# Side-chain swaps in a minibinder against a Chloroflexota PAP2 protein

The starting design is a 71-residue helical minibinder set against a largely helical face of a phosphatidic acid phosphatase type 2/haloperoxidase domain-containing protein from a Chloroflexota bacterium.

Target sequence: MVLFEPDLQMPPAKKPTRRSPVKRAAPKAAPSKAADPKATQPVVEAGPVAVHVAAGEVAVVVAPPAPGGIDRRLFTFINGLPHTTTSDRYVSVLSDLGEGLGWVAGGAALAILGGPKGRRAGVATAVASLAATYVVQQRVKPLFRRVRPFVNREARVVGIRPADHSFPSGHTASSFAAATALAFFYPRAAPLAYTVAVGVGASRVHLGVHFPSDAAVGGVIGIGIGTFSAWLFKKRG

Starting binder: REIKKIKLFSIFLGLLLAFFVLKSTGGDSKAYKKLKKIIEDFLKTMAKEDEDYRPEYEFMKKLFNIFLKLS

Predicted complex (target, then binder):
């Protein structure tokens, strides 16, 4: 006849709790920086560029862009919009377009079926999407080690919790790059393409995996990459 | 699995954007019709394989019908 809380019987002295000895059970909400032992954390948090371990630290440790008050308010508002099983599926589908296969599929269809202009546009769109993903994931994120919103357990998270850094958003960069390249060749498609790209950025915030500023900067980077891709392919077909 | 279905639907969205572009240019009607058929076949295949995602299939079908009316 022991009961368990949970917990079965506890003299206060031994079990402070029902409160589930709580403090041991879970680390406090202090930002765990999950993967980083505190001994390896950056020492300097001021400025965009910081050098505090000269020995062996070739990569300059760039202080993560801290989410400002407006950034956190927008995150809370968008992430706090209603979540149902159905709406989360639709938002997840839109978000996955930014992973690249959807943009590449659409680009391939244009390249195969759209004549010489469609070939240039389709290739430029697919290349822009893939290049933006690569640049953000392999070149930019390692320089800015921003912690994602769900590490601060106040976020609603839908789907898999990504393990890499938060800033900037690769899905958003990929989508804006593709939209920009497509709009270059087909201006009539620009409103729809950019609405979709904005939707991808917003979806990442709603799913709890990015701050709005991650999406905004991702979008700017994507526009630049999409412009370059479009320029590269405008006369090569 | 659910991840595979999400990817299929996102590929559908990409194809739908290409369809909009081909339809709106007024160009080669064979290209437009060919892509229309590819999308229709894709929807039929998806509908056969997963009843748990029927609301999503019906939404995608409605979306395709809206794009058919856009000109």
């Amino acid at each position: 006849m022991v009961l368990f809380e949970p917990d079965l019987q506890m003299p206060p002295a031994k079990k402070p709790t029902r409160r589930s000895p709580v403090k041991r059970a879970a680390p406090k909400a202090a930002p765990s920086k999950a993967a980083d032992p505190k001994a390896t954390q950056p020492v300097v948090e001021a400025g965009p560029v910081a050098v505090h371990v000269a020995a062996g630290e070739v990569a300059v440790v760039v202080a993560p862009p801290a989410p400002g008050g407006i950034d956190r308010r927008l995150f809370t508002f968008i992430n706090g919009l209603p979540h149902t099983t159905t709406s989360d599926r639709y938002v997840s589908v839109l978000s996955d377009l930014g992973e690249g296969l959807g943009w590449v599929a659409g680009g391939a269809a244009l390249a195969i079926l759209g004549g010489p202009k469609g070939r240039r546009a389709g290739v430029a769109t697919a290349v822009a999407s893939l290049a933006a993903t690569y640049v953000v994931q392999q070149r930019v994120k390692p320089l800015f080690r921003r912690v994602r919103p769900f590490v601060n357990r106040e976020a609603r998270v839908v789907g898999i919790r990504p393990a890499d850094h938060s800033f900037p958003s690769g899905h958003t960069a990929s989508s804006f790059a593709a939209a920009t390249a497509l709009a270059f060749f087909y201006p009539r498609a620009a409103p729809l393409a950019y609405t979709v790209a904005v939707g991808v950025g917003a979806s990442r915030v709603h799913l709890g995996v990015h701050f709005p500023s991650d999406a905004a900067v991702g979008g700017v980077i994507g526009i630049g990459i999409g412009t370059f891709s479009a320029w590269l392919f405008k006369k090569r077909g | 699995r659910e991840i595979k279905k999400i990817k299929l639907f996102s590929i559908f969205l990409g194809l739908l954007l290409a369809f909009f572009v081909l339809k709106s240019t007024g160009g080669d009607s064979k290209a437009y019709k060919k892509l229309k058929k590819i999308i229709e076949d894709f929807l039929k295949t998806m509908a056969k394989e997963d009843e748990d995602y029927r609301p999503e299939y019906e939404f995608m079908k409605k979306l395709f019908n809206i794009f058919l009316k856009l000109s």

Binder helix 1 runs from the target's V93, D96 and E99 across a hydrophobic stretch to L110, Y186 and L192. Helix 2 meets target L113, while helix 3 and the preceding loop cover target R89 and Y90.

All structures and outcomes here come from prediction, with no affinity measured. Each variant is built on and compared with the best design so far, called the template.

## 1. L17→I, D52→A

This pair is predicted to be harmless but no better, so the template stays. Binder residue 17 keeps target W103 and trades L192 for V196. A52 gives up a backbone hydrogen bond to target R89, which suggests that bond is dispensable.

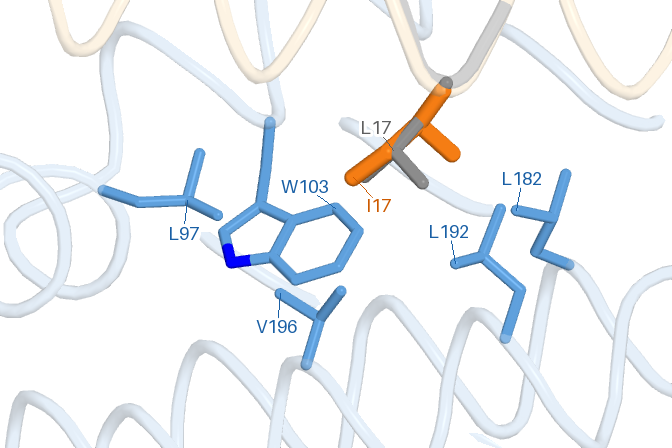
L17→I near W103, L192 and V196, with the old side chain gray, the new one orange and target residues blue. In every panel, a dashed line is a polar contact in that particular model; the text counts only contacts that most of the models share.

## 2. L13→F, S24→T, K34→L

Predicted affinity decreases. F13 leaves target V93 for L94, L97 and V196, T24 loses the backbone hydrogen bond to target R188, and L34 only grazes target L113. The ring's new contacts may not repay those losses.

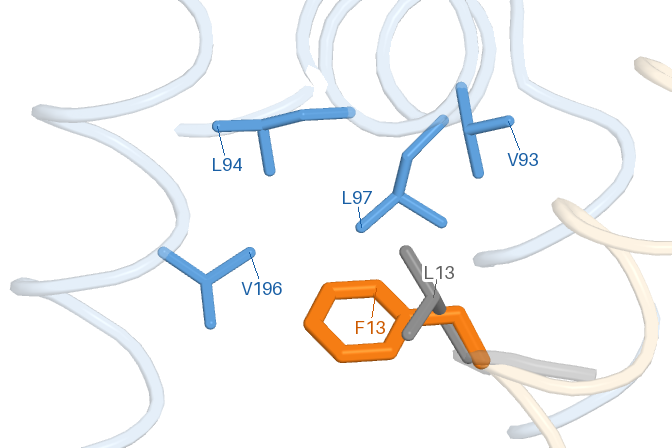
L13→F among target V93, L94, L97 and V196.

## 3. L15→V, K34→S, D52→E

The calculation is indifferent, and the swaps are not kept. The smaller V15 still rests on target A105, while S34 and E52 let go of target L113 and R89, respectively. Neither lost contact appears essential.

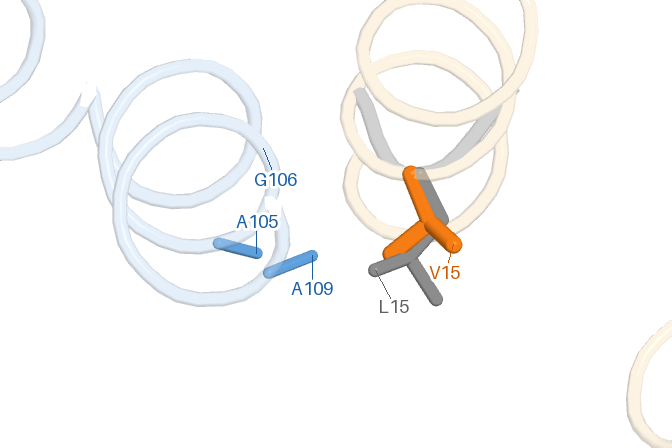
L15→V beside target A105, G106 and A109.

## 4. F20→Y, E56→V

This variant is favored by the calculation and becomes the template. Y20 keeps an aromatic ring against target A189 and L192. V56 still contacts target R89 and Y90, without glutamate's salt bridge to R89. Elsewhere, binder L13 shifts from target V93 to L97, and binder L17 adds target V196. Better packing may explain the gain, but neither swap is tested alone.

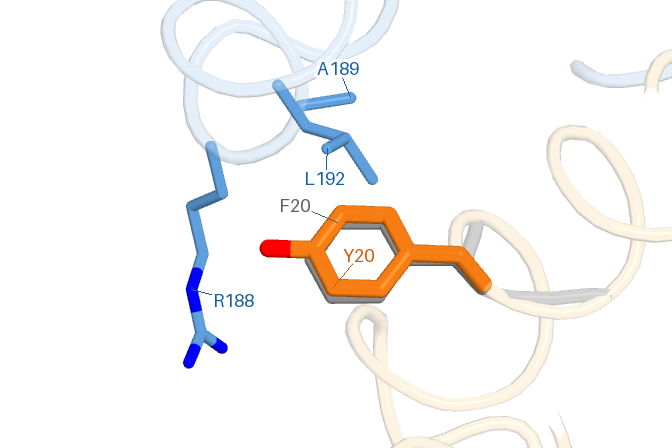
F20→Y beside target R188, A189 and L192.

## 5. K7→T, A18→G

Predicted affinity decreases sharply. K7 forms salt bridges with target D96 and E99 and leans on L101, whereas threonine offers only a hydrogen bond to D96. G18 lacks the methyl that sits against target G106 and L110, and glycine also tends to loosen helices.

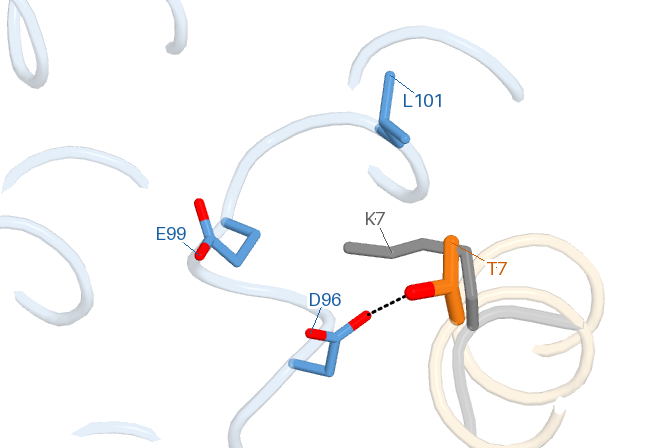
K7→T facing target D96, E99 and L101.

## 6. V21→T, A31→N, F42→M

Together these swaps are predicted to be helpful, and all enter the template. T21, similar in size to valine, keeps target L110 and Y186 and exchanges L182 for A189. N31 still lies against target L113 and adds a hydrogen bond to its backbone, a plausible but unproven source of the gain. Residue 42 has no stable target contact either way.

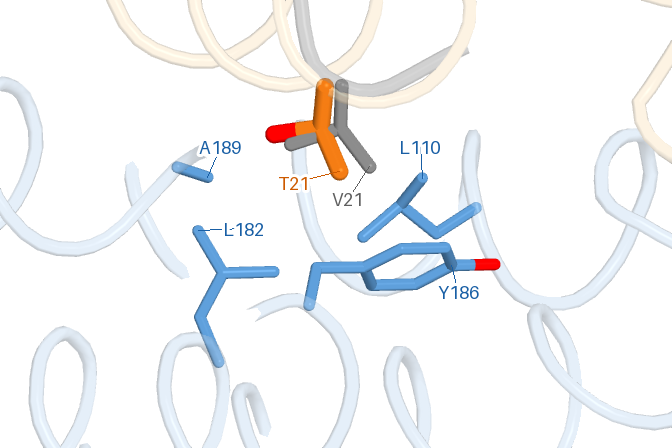
V21→T among target L110, L182, Y186 and A189.

## 7. L22→H, Y53→T

By the model, this variant is much less likely to bind. L22 covers target L110 and G114, but the more polar histidine merely brushes L113 and G114. T53 nearly loses target R89, on which the tyrosine rests. Packing thus thins at both ends of the site.

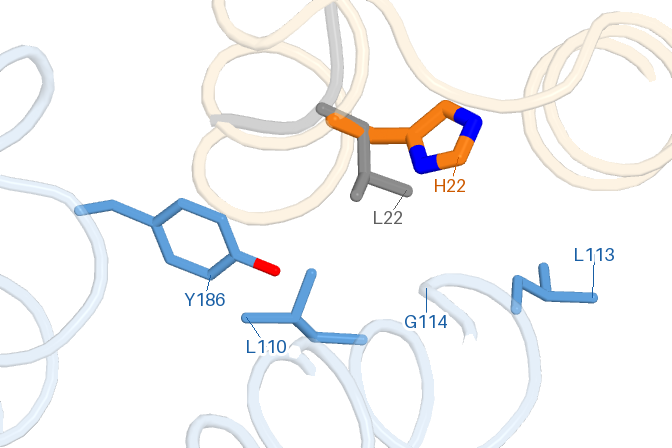
L22→H near target L110, L113 and G114.

## 8. L35→A, Y53→N

The calculation strongly disfavors this pair. Shortening L35 removes most of its contact with target A109 and L113. N53 hydrogen-bonds to target R89, but neighboring binder D52 loses its packing and salt bridge there. The new bond seems a poor substitute for buried surface.

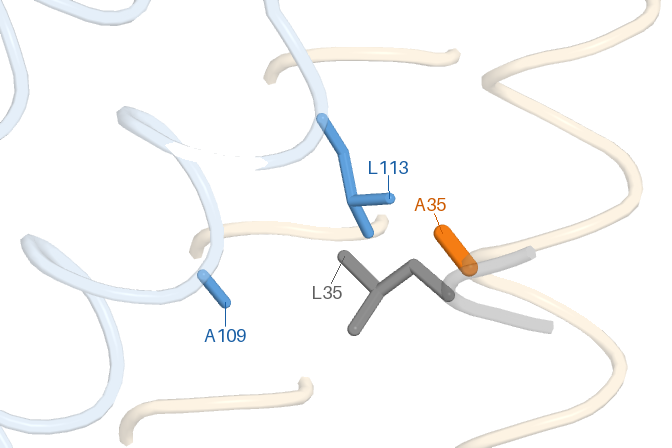
L35→A opposite target A109 and L113.

## 9. G14→E, L35→E

These swaps are predicted to be very harmful, and no reliable pose emerges. In the template, G14 lightly touches target L97, G102 and G106, and L35 lies on target A109 and L113. Glutamates would probably crowd the first site and bury charge at both.

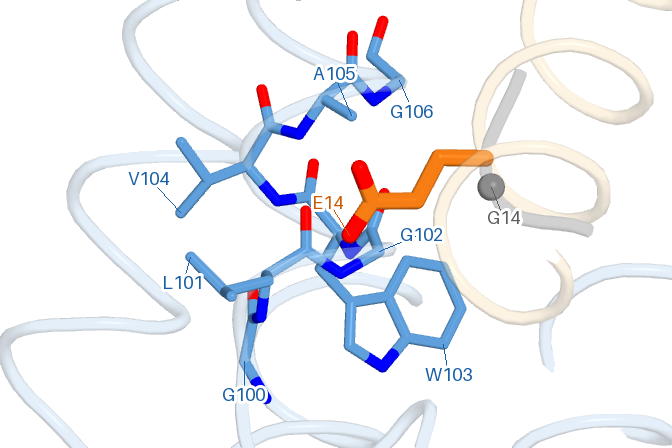
G14→E overlaid on the template's pose, near target G102, W103 and G106.

## 10. L15→Q, L17→H

Predicted affinity drops steeply, and the model cannot place the binder with confidence. The template's L15 covers target A105, and its L17 meets target W103, L192 and V196. Polar replacements presumably pay to shed water there and get little back.

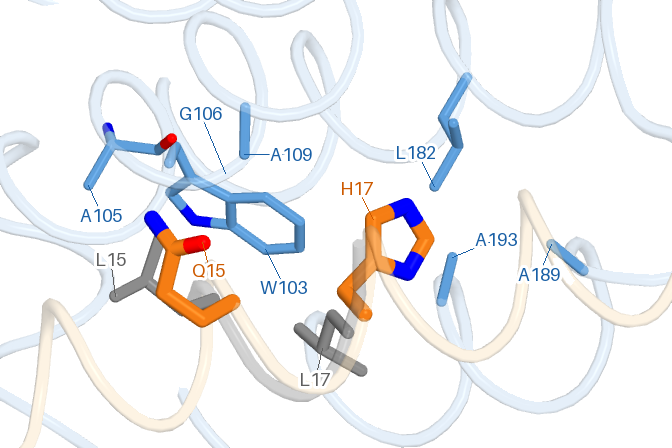
L17→H and L15→Q overlaid on the template's pose, near target W103, A105 and L182.

## 11. A18→R, S24→Y

The model rates binding far less likely and finds no trustworthy arrangement. A18 fits against target G106 and L110, where a long, charged arginine probably has no room. Tyrosine could also disturb residue 24's backbone hydrogen bond to target R188.

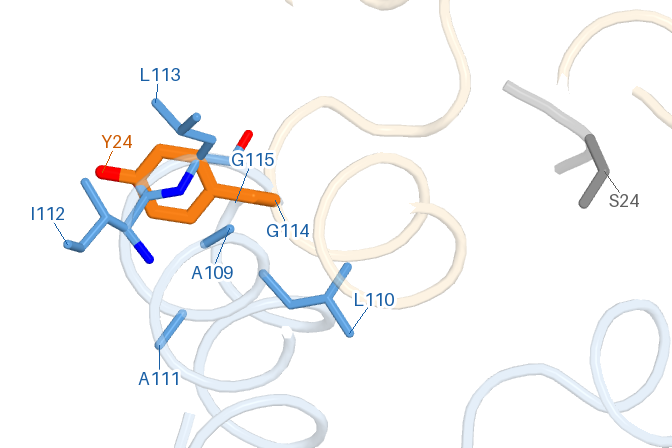
S24→Y overlaid on the template's pose, with target L110, L113 and G114.

## 12. K7→M, T21→Y, Y53→W

This combination is heavily disfavored by the calculation. M7 retains target L101 but cannot form salt bridges with D96 and E99. Y21 keeps target A189 and gains L182 while losing L110 and Y186. W53 holds target R89 and adds V93, apparently too little to compensate.

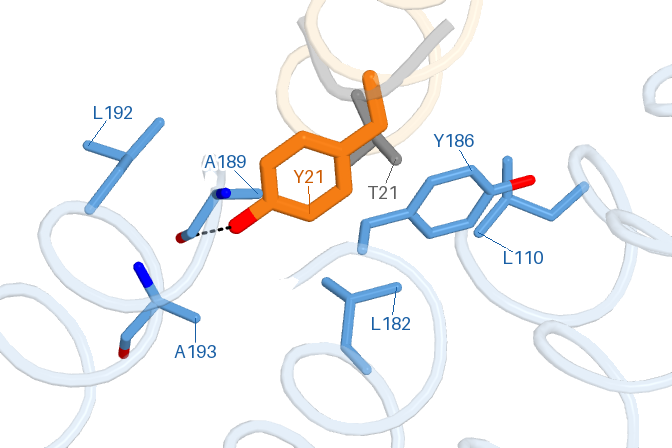
T21→Y among target L110, L182, Y186 and A189.

## 13. A18→F, L22→I

A large fall in predicted affinity follows, leaving the pose uncertain. Both swaps stay hydrophobic, so shape is the likelier problem. Phenylalanine may collide with target G106 and L110 where alanine fits, and β-branched isoleucine may not reproduce leucine's fit on target L110 and G114.

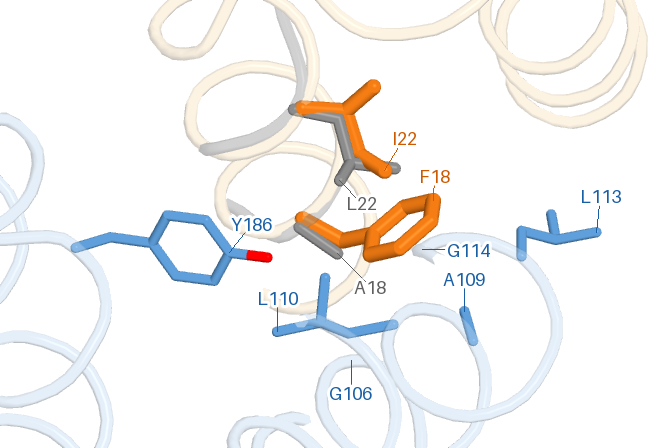
A18→F and L22→I near target G106, L110 and G114.

## 14. S10→R, Y20→D, D52→E

The set is predicted to be severely harmful, with no dependable bound structure. Arginine replaces a compact serine hydrogen-bonded to target D96, and aspartate brings charge where a ring covers target A189 and L192. These are the likelier causes, since D52→E is tolerated in variant 3, albeit on an earlier template.

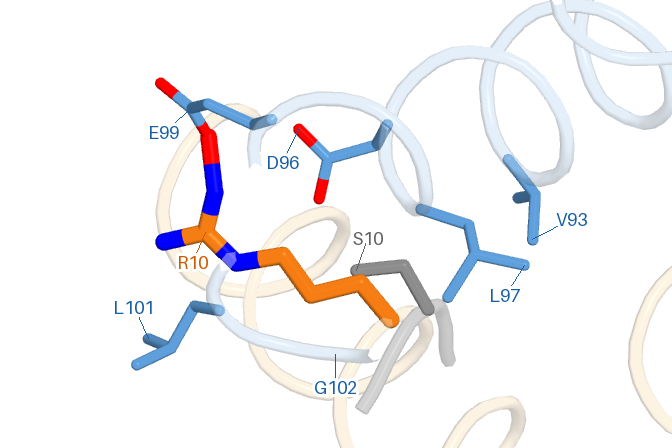
S10→R near target V93, D96, L97 and E99.

## 15. I6→Q, F9→L, F67→Y

Binding becomes much less likely, by the model. Yet Q6 keeps target S92, V93 and D96 and adds a hydrogen bond to D96, L9 keeps target V93, and Y67 keeps target L192. Those contacts do not explain the drop. Binder K7, however, loses target D96 and L101, so glutamine may be displacing it.

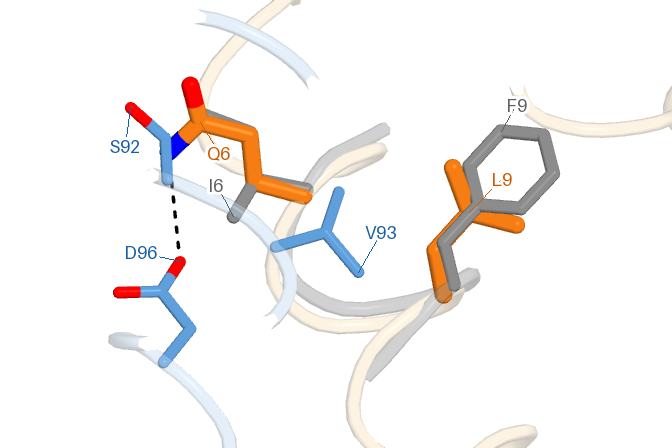
I6→Q and F9→L beside target S92, V93 and D96.

## 16. K7→L, L13→S

The calculation disfavors these swaps. L7 touches target L101 but forfeits the salt bridges to D96 and E99, while S13 still reaches target L97. Binder I6 also slips off target S92 and V93. As in variants 5 and 12, the missing positive charge is a reasonable suspect.

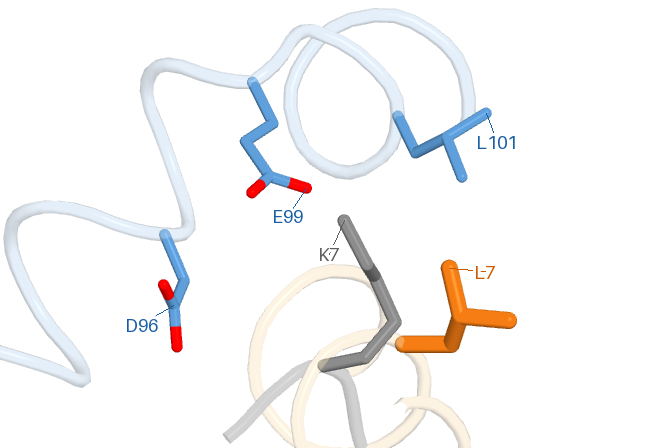
K7→L facing target D96, E99 and L101.

## 17. T21→W, L22→G

Predicted affinity decreases greatly. W21 keeps target A189 and reaches W103 and L182, but abandons L110 and Y186, as tyrosine does. G22, with no side chain, scarcely meets target L110. Uncovering that leucine may be costly.

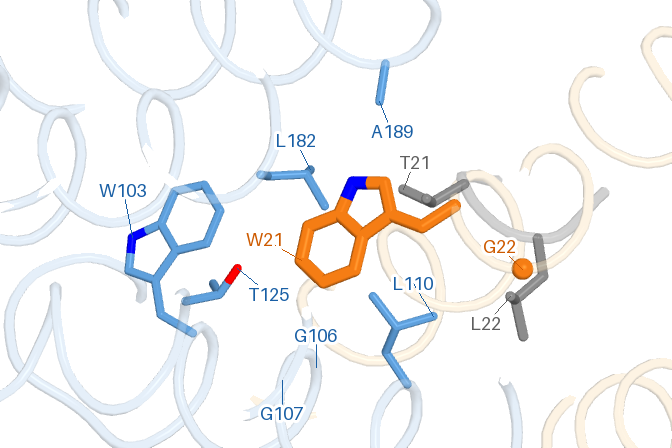
T21→W and L22→G near target W103, L110, L182 and A189.

## 18. S24→I, Y32→V

Predicted affinity increases, and both swaps are kept. I24 preserves the backbone hydrogen bond to target R188 and adds packing against R188 and A189. Residue 32 makes no lasting target contact before or after, so isoleucine is the more obvious explanation, although an indirect effect of V32 remains possible.

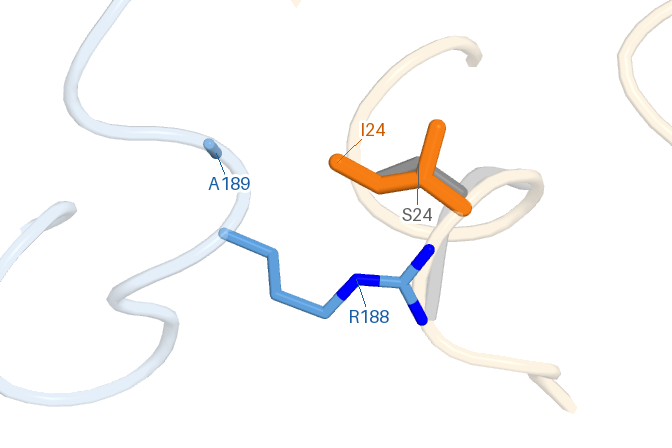
S24→I beside target R188 and A189.

## The final design and what the target wants

Variant 18 is the overall best, carrying F20→Y, T at position 21, S24→I, A31→N, Y32→V, F42→M and E56→V. The model places it confidently and rates it far more likely to bind than the start.

Final binder: REIKKIKLFSIFLGLLLAFYTLKITGGDSKNVKKLKKIIEDMLKTMAKEDEDYRPVYEFMKKLFNIFLKLS

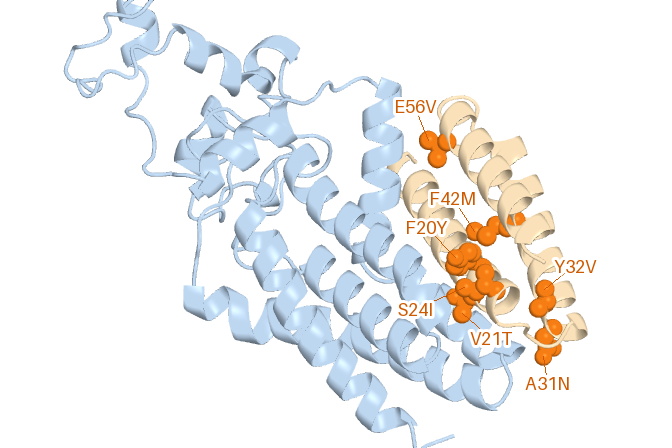
The final complex, with the target pale blue, the binder pale orange and side chains that differ from the start as orange spheres.

Because swaps always come in groups, preferences at single positions are inferences. Binder helix 1 carries most of the interface. Near target D96 and E99, the predictions favor lysine at 7, a small hydrogen-bonding residue at 10 and a nonpolar one at 6. Along the hydrophobic stretch, they favor very small residues at 14 and 18, aliphatic ones at 15 and 17, and leucine at 13 and 22. Around target Y186 to L192, they prefer an aromatic at 20, a compact threonine or valine at 21 and isoleucine at 24.

Beyond helix 1, the favored designs set binder N31 and L35 against target L113, and binder Y53 and V56 against target R89. Positions 34 and 52 look more forgiving. The predictions argue against removing the charge at 7, adding bulk at 10, 14, 18 or 21, trimming the leucines at 22 and 35, or putting charged or strongly polar groups at 15, 17, 20 or 35.